Engineer: The target is a bacterial restriction endonuclease: MTRNRSSAKAAGTAFELLIANYLAQHIDDRIERRVKHGANDRGDIGGLRVLGNRWVIEAKDYGGRMLPATWVGEAAVEAANDDAIGGVVAIKRKGTRVPGQQFVLMTVDDFVALVTGDRP

The starting minibinder is: MTVEERARELLREYPSDLRKIAALGNNMGVDAAEFLVALFKVLTEEDRAEYIRSGNLTEEDVEALVEAAQ

Backbone model:
Amino acid sequence: MTRNRSSAKAAGTAFELLIANYLAQHIDDRIERRVKHGANDRGDIGGLRVLGNRWVIEAKDYGGRMLPATWVGEAAVEAANDDAIGGVVAIKRKGTRVPGQQFVLMTVDDFVALVTGDRP
Amino acid sequence: MTVEERARELLREYPSDLRKIAALGNNMGVDAAEFLVALFKVLTEEDRAEYIRSGNLTEEDVEALVEAAQ
Repeated sequence: MTRNRSSAKAAGTAFELLIANYLAQHIDDRIERRVKHGANDRGDIGGLRVLGNRWVIEAKDYGGRMLPATWVGEAAVEAANDDAIGGVVAIKRKGTRVPGQQFVLMTVDDFVALVTGDRP
Repeated sequence: MTVEERARELLREYPSDLRKIAALGNNMGVDAAEFLVALFKVLTEEDRAEYIRSGNLTEEDVEALVEAAQ
């Protein structure tokens, strides 16, 4: 039904904006929701740099449902498209609207790269 | 105060900062998507165009929010 697709799109847009705003407030005001799409998807949120390296951020709102392998795979492709060192997935939790309580999903290798600045 | 009345207040205070409007709506205990839908019931065509021009929303975002607000 078109109404369900519109509501799903609206929810995704709202979550992307919520996360982008939170990260802009707490990390770097250049972090923003990406609204321009080229031939290759470069993630939902850009502008994050850690130790000089770019990171991409996906935002997923599936009502608390998680598809971890699928989503980290998508984030990795989008990071490659953006020449970023890695990508992470912000995931909407069931039971809280607080932005800082939402999950961030990454692989252990992504975590190493985040902390050290070098992909293992 | 209704969600729409609050949306109008936030729009007057932060006319070009959709991210902040969405965050403040969420802090009111209203789902962020529900709040954006309510906001789109009160936006003018010029407001919608500004959100696209500023890079806050795509035309597809606006179409979905307008449809959801009906």

Analyst: Every structure and effect on binding here comes from computation, not experiment.

Engineer: Binder Leu18 rests against target Leu17, and loop residue Gly29 grazes target Arg97. Would ordering Leu18Ile+Gly29Glu give me a better binder?

Analyst: No, a worse one is predicted. No reliable pose emerges, and this pair alone cannot assign the blame.

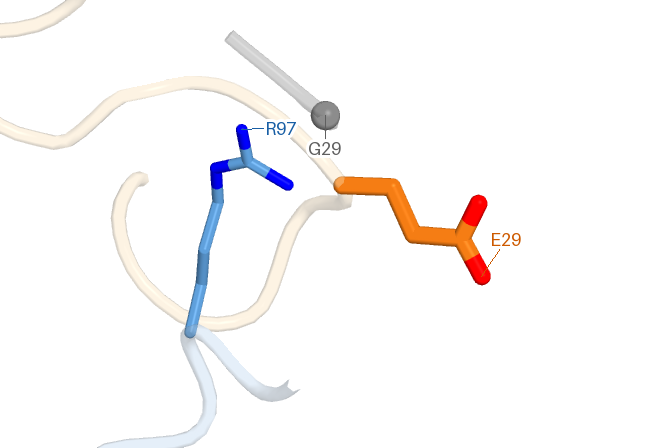
Gly29Glu near target Arg97, with the old residue gray, the new orange and the target blue. Only one of the repeated predictions is pictured each time, with dashes for its possible hydrogen bonds; the discussion ignores those that don't recur across predictions.

Engineer: In helix 2, binder Arg19 touches target Leu17 and Asn21 and hydrogen-bonds to the Ile31 backbone. Binder Val30 brushes target Arg97. Should I expect Arg19Asn+Val30Asp to leave binding intact, or change it?

Analyst: Expect a large change for the worse. The pose is uncertain, though asparagine may be too short to replace arginine's contacts.

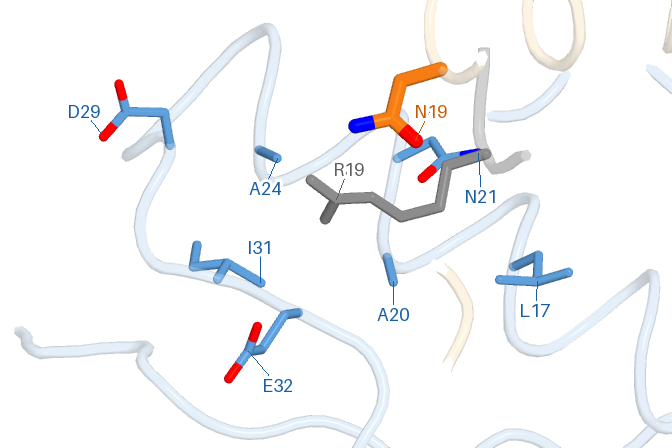
Arg19Asn beside target Leu17, Asn21 and Ile31.

Engineer: Is complex formation favoured or disfavoured by Gly29Glu alone, next to target Arg97?

Analyst: Disfavoured in the prediction, with no dependable pose. A nearby opposite charge is not enough; perhaps the loop needs glycine's backbone freedom.

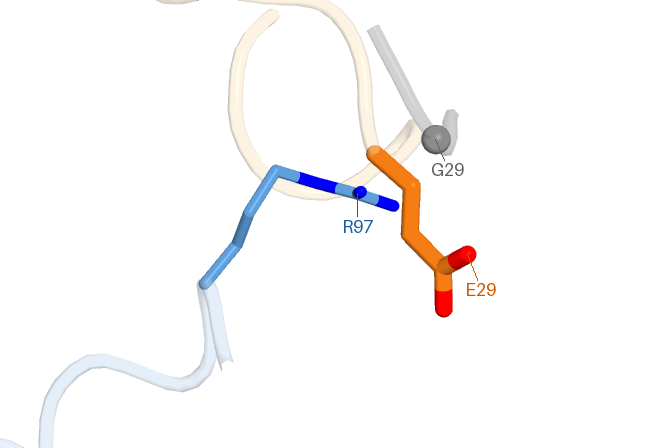
Gly29Glu overlaid on the earlier pose, near target Arg97.

Engineer: Binder loop residue Leu57 lightly contacts target Thr13, Leu17, Arg33 and Val35. Would Leu57Asp give me a better binder?

Analyst: No, a far worse one is predicted, and its placement is unclear. Putting a charge in this partly nonpolar spot is probably costly.

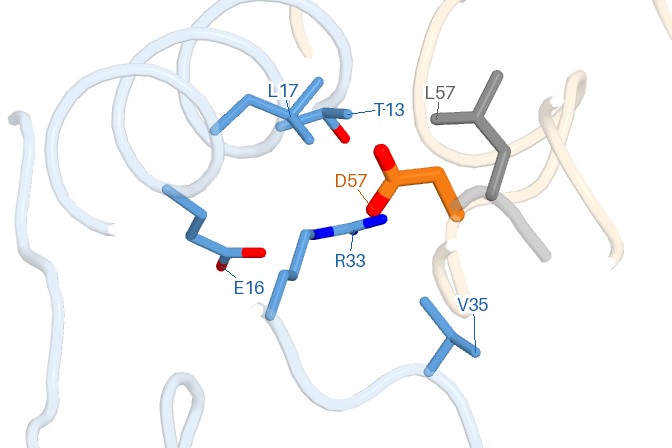
Leu57Asp overlaid on the earlier pose, among target Thr13, Glu16, Leu17, Arg33 and Val35.

Engineer: Binder Ala33, in helix 3, meets target Ala11. Binder Asp61, in helix 5, forms salt bridges with target Lys9 and Arg33 and a hydrogen bond with Thr13. Does Ala33Ser+Asp61Val leave binding intact?

Analyst: No, predicted binding becomes much worse, without a trustworthy pose. Valine cannot make aspartate's polar contacts, although the serine may contribute too.

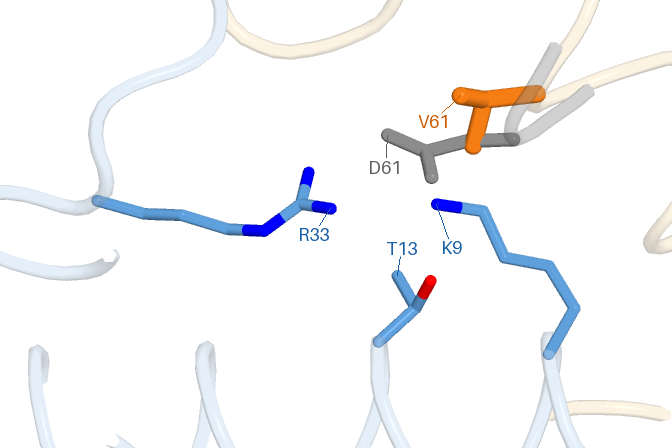
Asp61Val facing target Lys9, Thr13 and Arg33.

Engineer: Arg19Gln+Asp61Lys replaces the binder's partners for target Ile31, Lys9 and Arg33. Is complex formation favoured?

Analyst: It is predicted to be disfavoured. The geometry is unresolved, but lysine could be repelled by the target's positive Lys9 and Arg33.

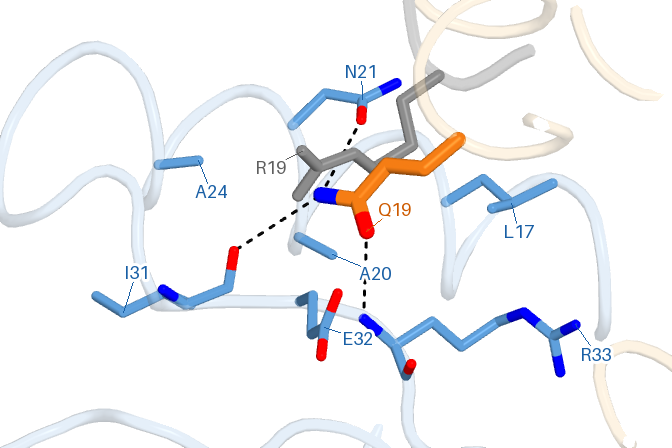
Arg19Gln near target Leu17, Asn21 and Ile31.

Engineer: Binder Ala68, in helix 5, just reaches target Ser6. Would ordering Ala68Glu give me a better binder?

Analyst: No, an equivalent one is predicted. Glutamate hydrogen-bonds to target Ser6 and the Ser7 backbone, but binder Glu67 loses its bond to Ser6, possibly offsetting the gain. The starting design remains the current lead.

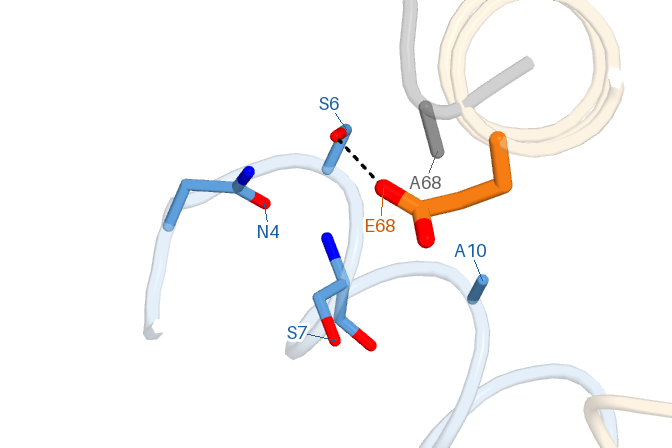
Ala68Glu beside target Ser6 and Ser7.

Engineer: Binder Arg19 still lies on target Leu17 and Asn21, and binder Asp61 pairs with target Lys9 and Arg33. Should I expect Arg19Ser+Asp61Glu to change binding?

Analyst: Expect a change for the better, making this mutant the current lead. Ser19 only skims the target. Glu61 retains target Thr13 and Arg33, though it loses Lys9 and approaches the like charge of Glu16. Binder Leu36 gains contact with target Thr13. Glutamate's reach may improve the fit, but the pair doesn't isolate it.

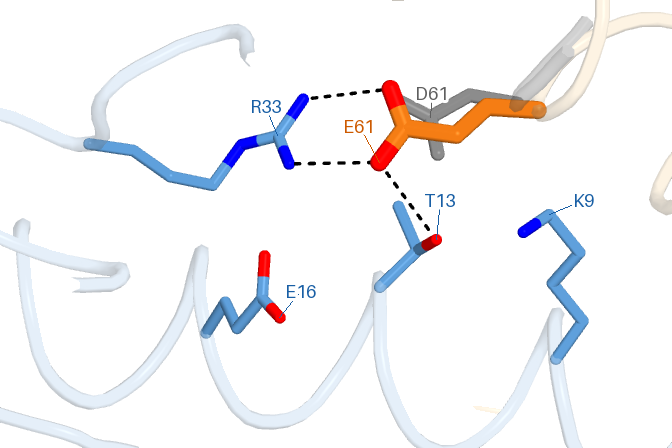
Asp61Glu among target Lys9, Thr13, Glu16 and Arg33.

Engineer: Binder Asp31, in helix 3, hardly touches target Arg97. Is complex formation favoured or disfavoured by Asp31Glu?

Analyst: Strongly favoured in the prediction, so this becomes the current lead. Glu31 forms a salt bridge with target Lys92 and leans on Arg97, probably thanks to its extra methylene. Binder Ala32 settles onto target Ala14 and Leu18, while binder Asn26 loses its hydrogen bond to the Arg97 backbone.

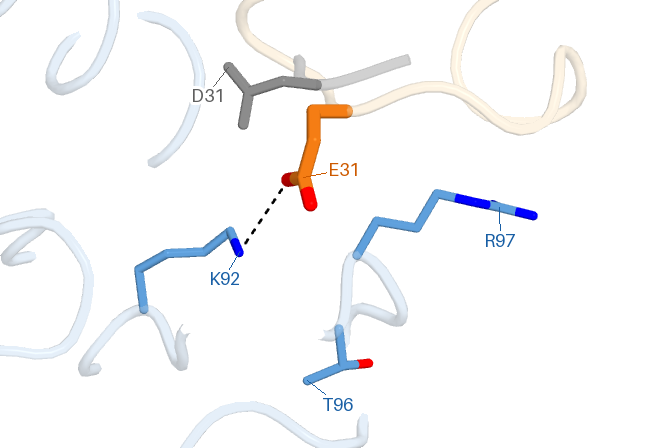
Asp31Glu near target Lys92, Thr96 and Arg97.

Engineer: The backbone of binder Ser19 now hydrogen-bonds to target Asn21, and binder Thr58 grazes target Val35. Would Ser19Arg+Thr58Ser give me a better binder?

Analyst: No, a much worse one is predicted, with no reliable pose. Arginine's bulk may fit poorly here, though losing threonine's methyl group could also matter.

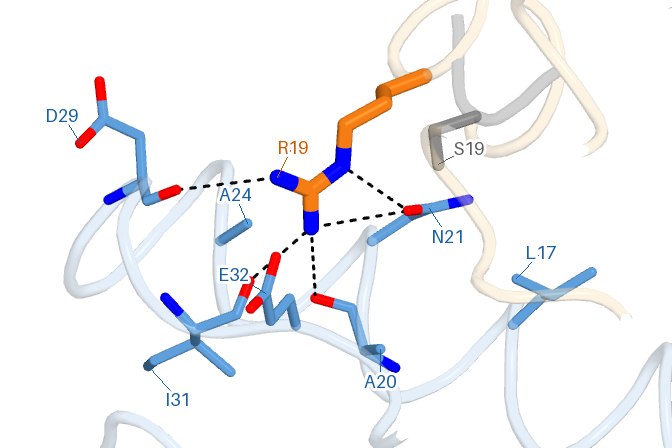
Ser19Arg beside target Leu17, Asn21 and Ile31.

Engineer: Binder Glu61 engages target Thr13 and Arg33. Should Glu61Asp alone leave binding intact?

Analyst: No, expect a large change for the worse. Aspartate keeps both partners and regains target Lys9, yet binder Leu18, Ala23 and Leu36 lose their packing on target Leu17, Asn21 and Thr13, respectively. The longer side chain seems to let the rest of the interface sit better.

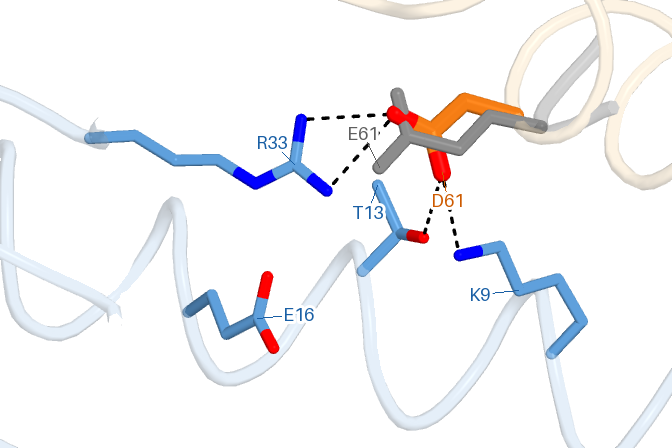
Glu61Asp among target Lys9, Thr13, Glu16 and Arg33.

Engineer: Binder Asn26, in helix 2, brushes target Leu18 and Arg97, while binder Glu67 hydrogen-bonds to target Ser6. Does Asn26Asp+Glu67Ala favour complex formation?

Analyst: It is predicted to disfavour it heavily, leaving the pose uncertain. A charge beside target Leu18 or the missing hydrogen bond could be responsible.

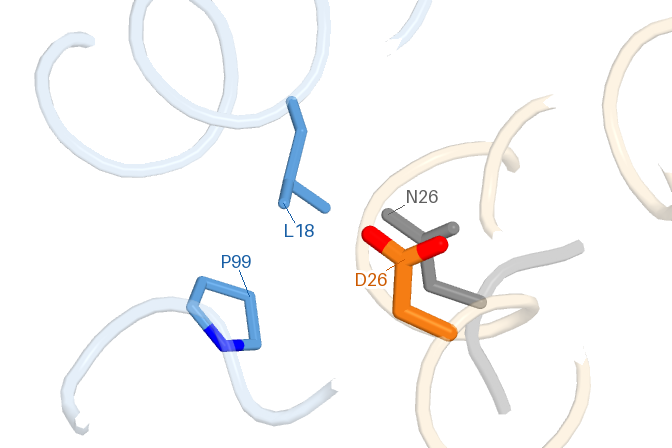
Asn26Asp near target Leu18 and Pro99.

Engineer: Binder Glu31 pairs with target Lys92, and binder Ala32 sits on target Ala14 and Leu18. Would ordering Glu31Asp+Ala32Gly give me a better binder?

Analyst: No, a far worse one is predicted, without a clear placement. It undoes a helpful substitution, and glycine probably also weakens the packing and the helix.

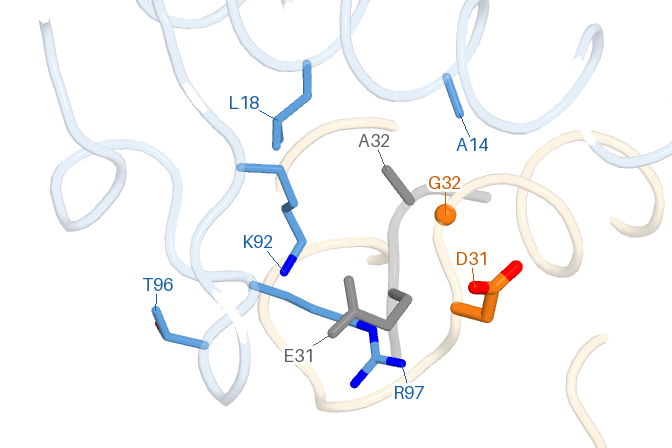
Glu31Asp+Ala32Gly facing target Ala14, Leu18, Lys92 and Arg97.

Engineer: Binder Leu18 lies against target Leu17, with binder Gly29 at the edge of target Arg97. Should I expect Leu18Glu+Gly29Arg to change binding?

Analyst: Expect it to become much worse. No pose is dependable, but a charge against leucine, repulsion between arginines and a stiffer loop are all plausible causes.

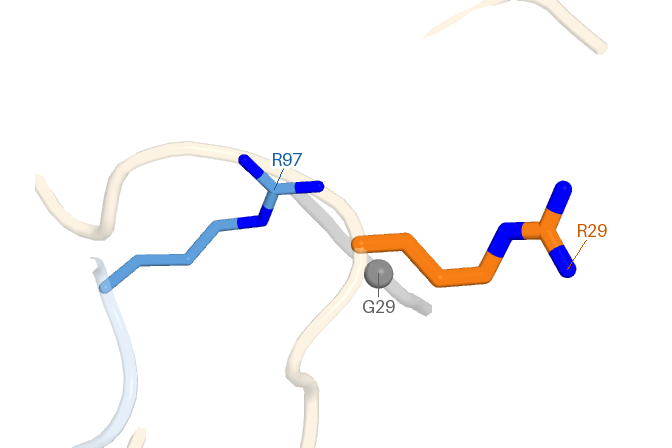
Gly29Arg beside target Arg97.

Engineer: In the binder's loops, Val30 skims target Arg97, and the Asn56 backbone hydrogen-bonds to target Arg33. Is complex formation favoured or disfavoured by Val30Glu+Asn56Gln?

Analyst: Favoured in the prediction, and this mutant becomes the current lead. Glu30 forms a salt bridge with target Arg97, hydrogen-bonds to its backbone and to Thr96, and touches Val98. Gln56 keeps the backbone bond. The pose shifts, drawing binder Ala23 to target Gln25 and binder Leu18 off target Leu17. The contacts suggest Glu30 drives the gain, but it is not tested alone.

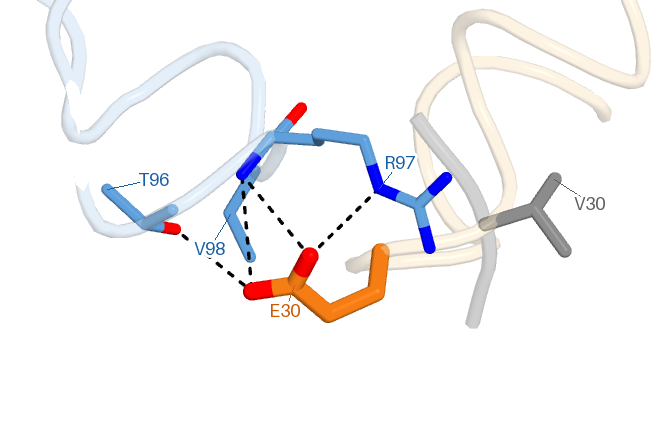
Val30Glu near target Thr96, Arg97 and Val98, with the old binder overlaid on the new pose.

Engineer: Binder Tyr51, in helix 4, rests on target Leu17, and binder Gln56 holds target Arg33 through its backbone. Would Tyr51Phe+Gln56Ile give me a better binder?

Analyst: No, a far worse one is predicted. Ile56 keeps the backbone bond, but Phe51 has no stable target contact, and the pose shifts, separating binder Ala23 from target Gln25. Either substitution might cause that movement.

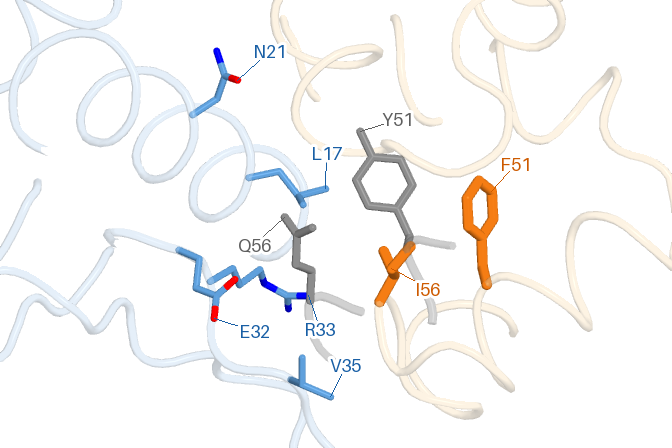
Tyr51Phe+Gln56Ile near target Leu17, Arg33 and Val35.

Engineer: Which design is best overall?

Analyst: The one carrying Arg19Ser+Val30Glu+Asp31Glu+Asn56Gln+Asp61Glu, which has a confidently modelled interface and is predicted to bind far better than the start: MTVEERARELLREYPSDLSKIAALGNNMGEEAAEFLVALFKVLTEEDRAEYIRSGQLTEEEVEALVEAAQ

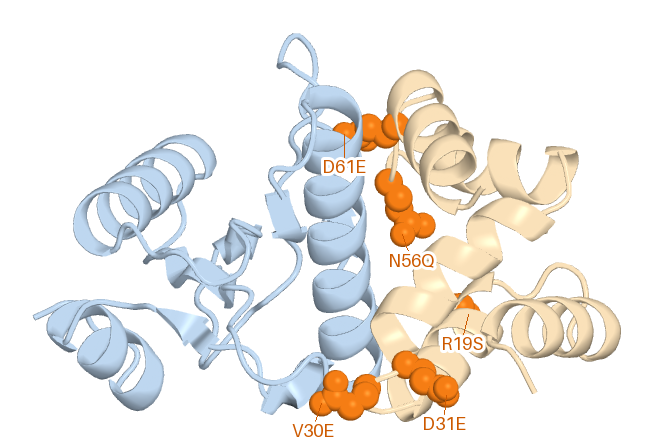
The final complex, with the target pale blue, the binder pale orange and side chains differing from the start as orange spheres.

Engineer: What does this target want from a binder?

Analyst: The predictions favour long acidic side chains facing its basic patches: binder Glu61 at target Arg33, and binder Glu30 at target Arg97. Single substitutions support glutamate over aspartate at binder positions 31 and 61, although Glu31's bridge to target Lys92 is not among the final contacts.

Between those patches, they favour nonpolar packing, with binder Leu36, Phe40 and Tyr51 on target Leu17, and binder Ala64 and Leu65 on target Ala10. Around that core, binder Asn26 and Asn27 hydrogen-bond to target Gln25, binder Glu60 pairs with target Lys9, and the backbone of binder Gly55 and Gln56 holds target Val35 and Arg33.

In the binder, they favour keeping Gly29 and Leu57 rather than placing acids there. Paired substitutions argue more tentatively for keeping Ser19 and Ala32, avoiding charges at positions 18 and 26, and not making positions 51 and 56 both more hydrophobic.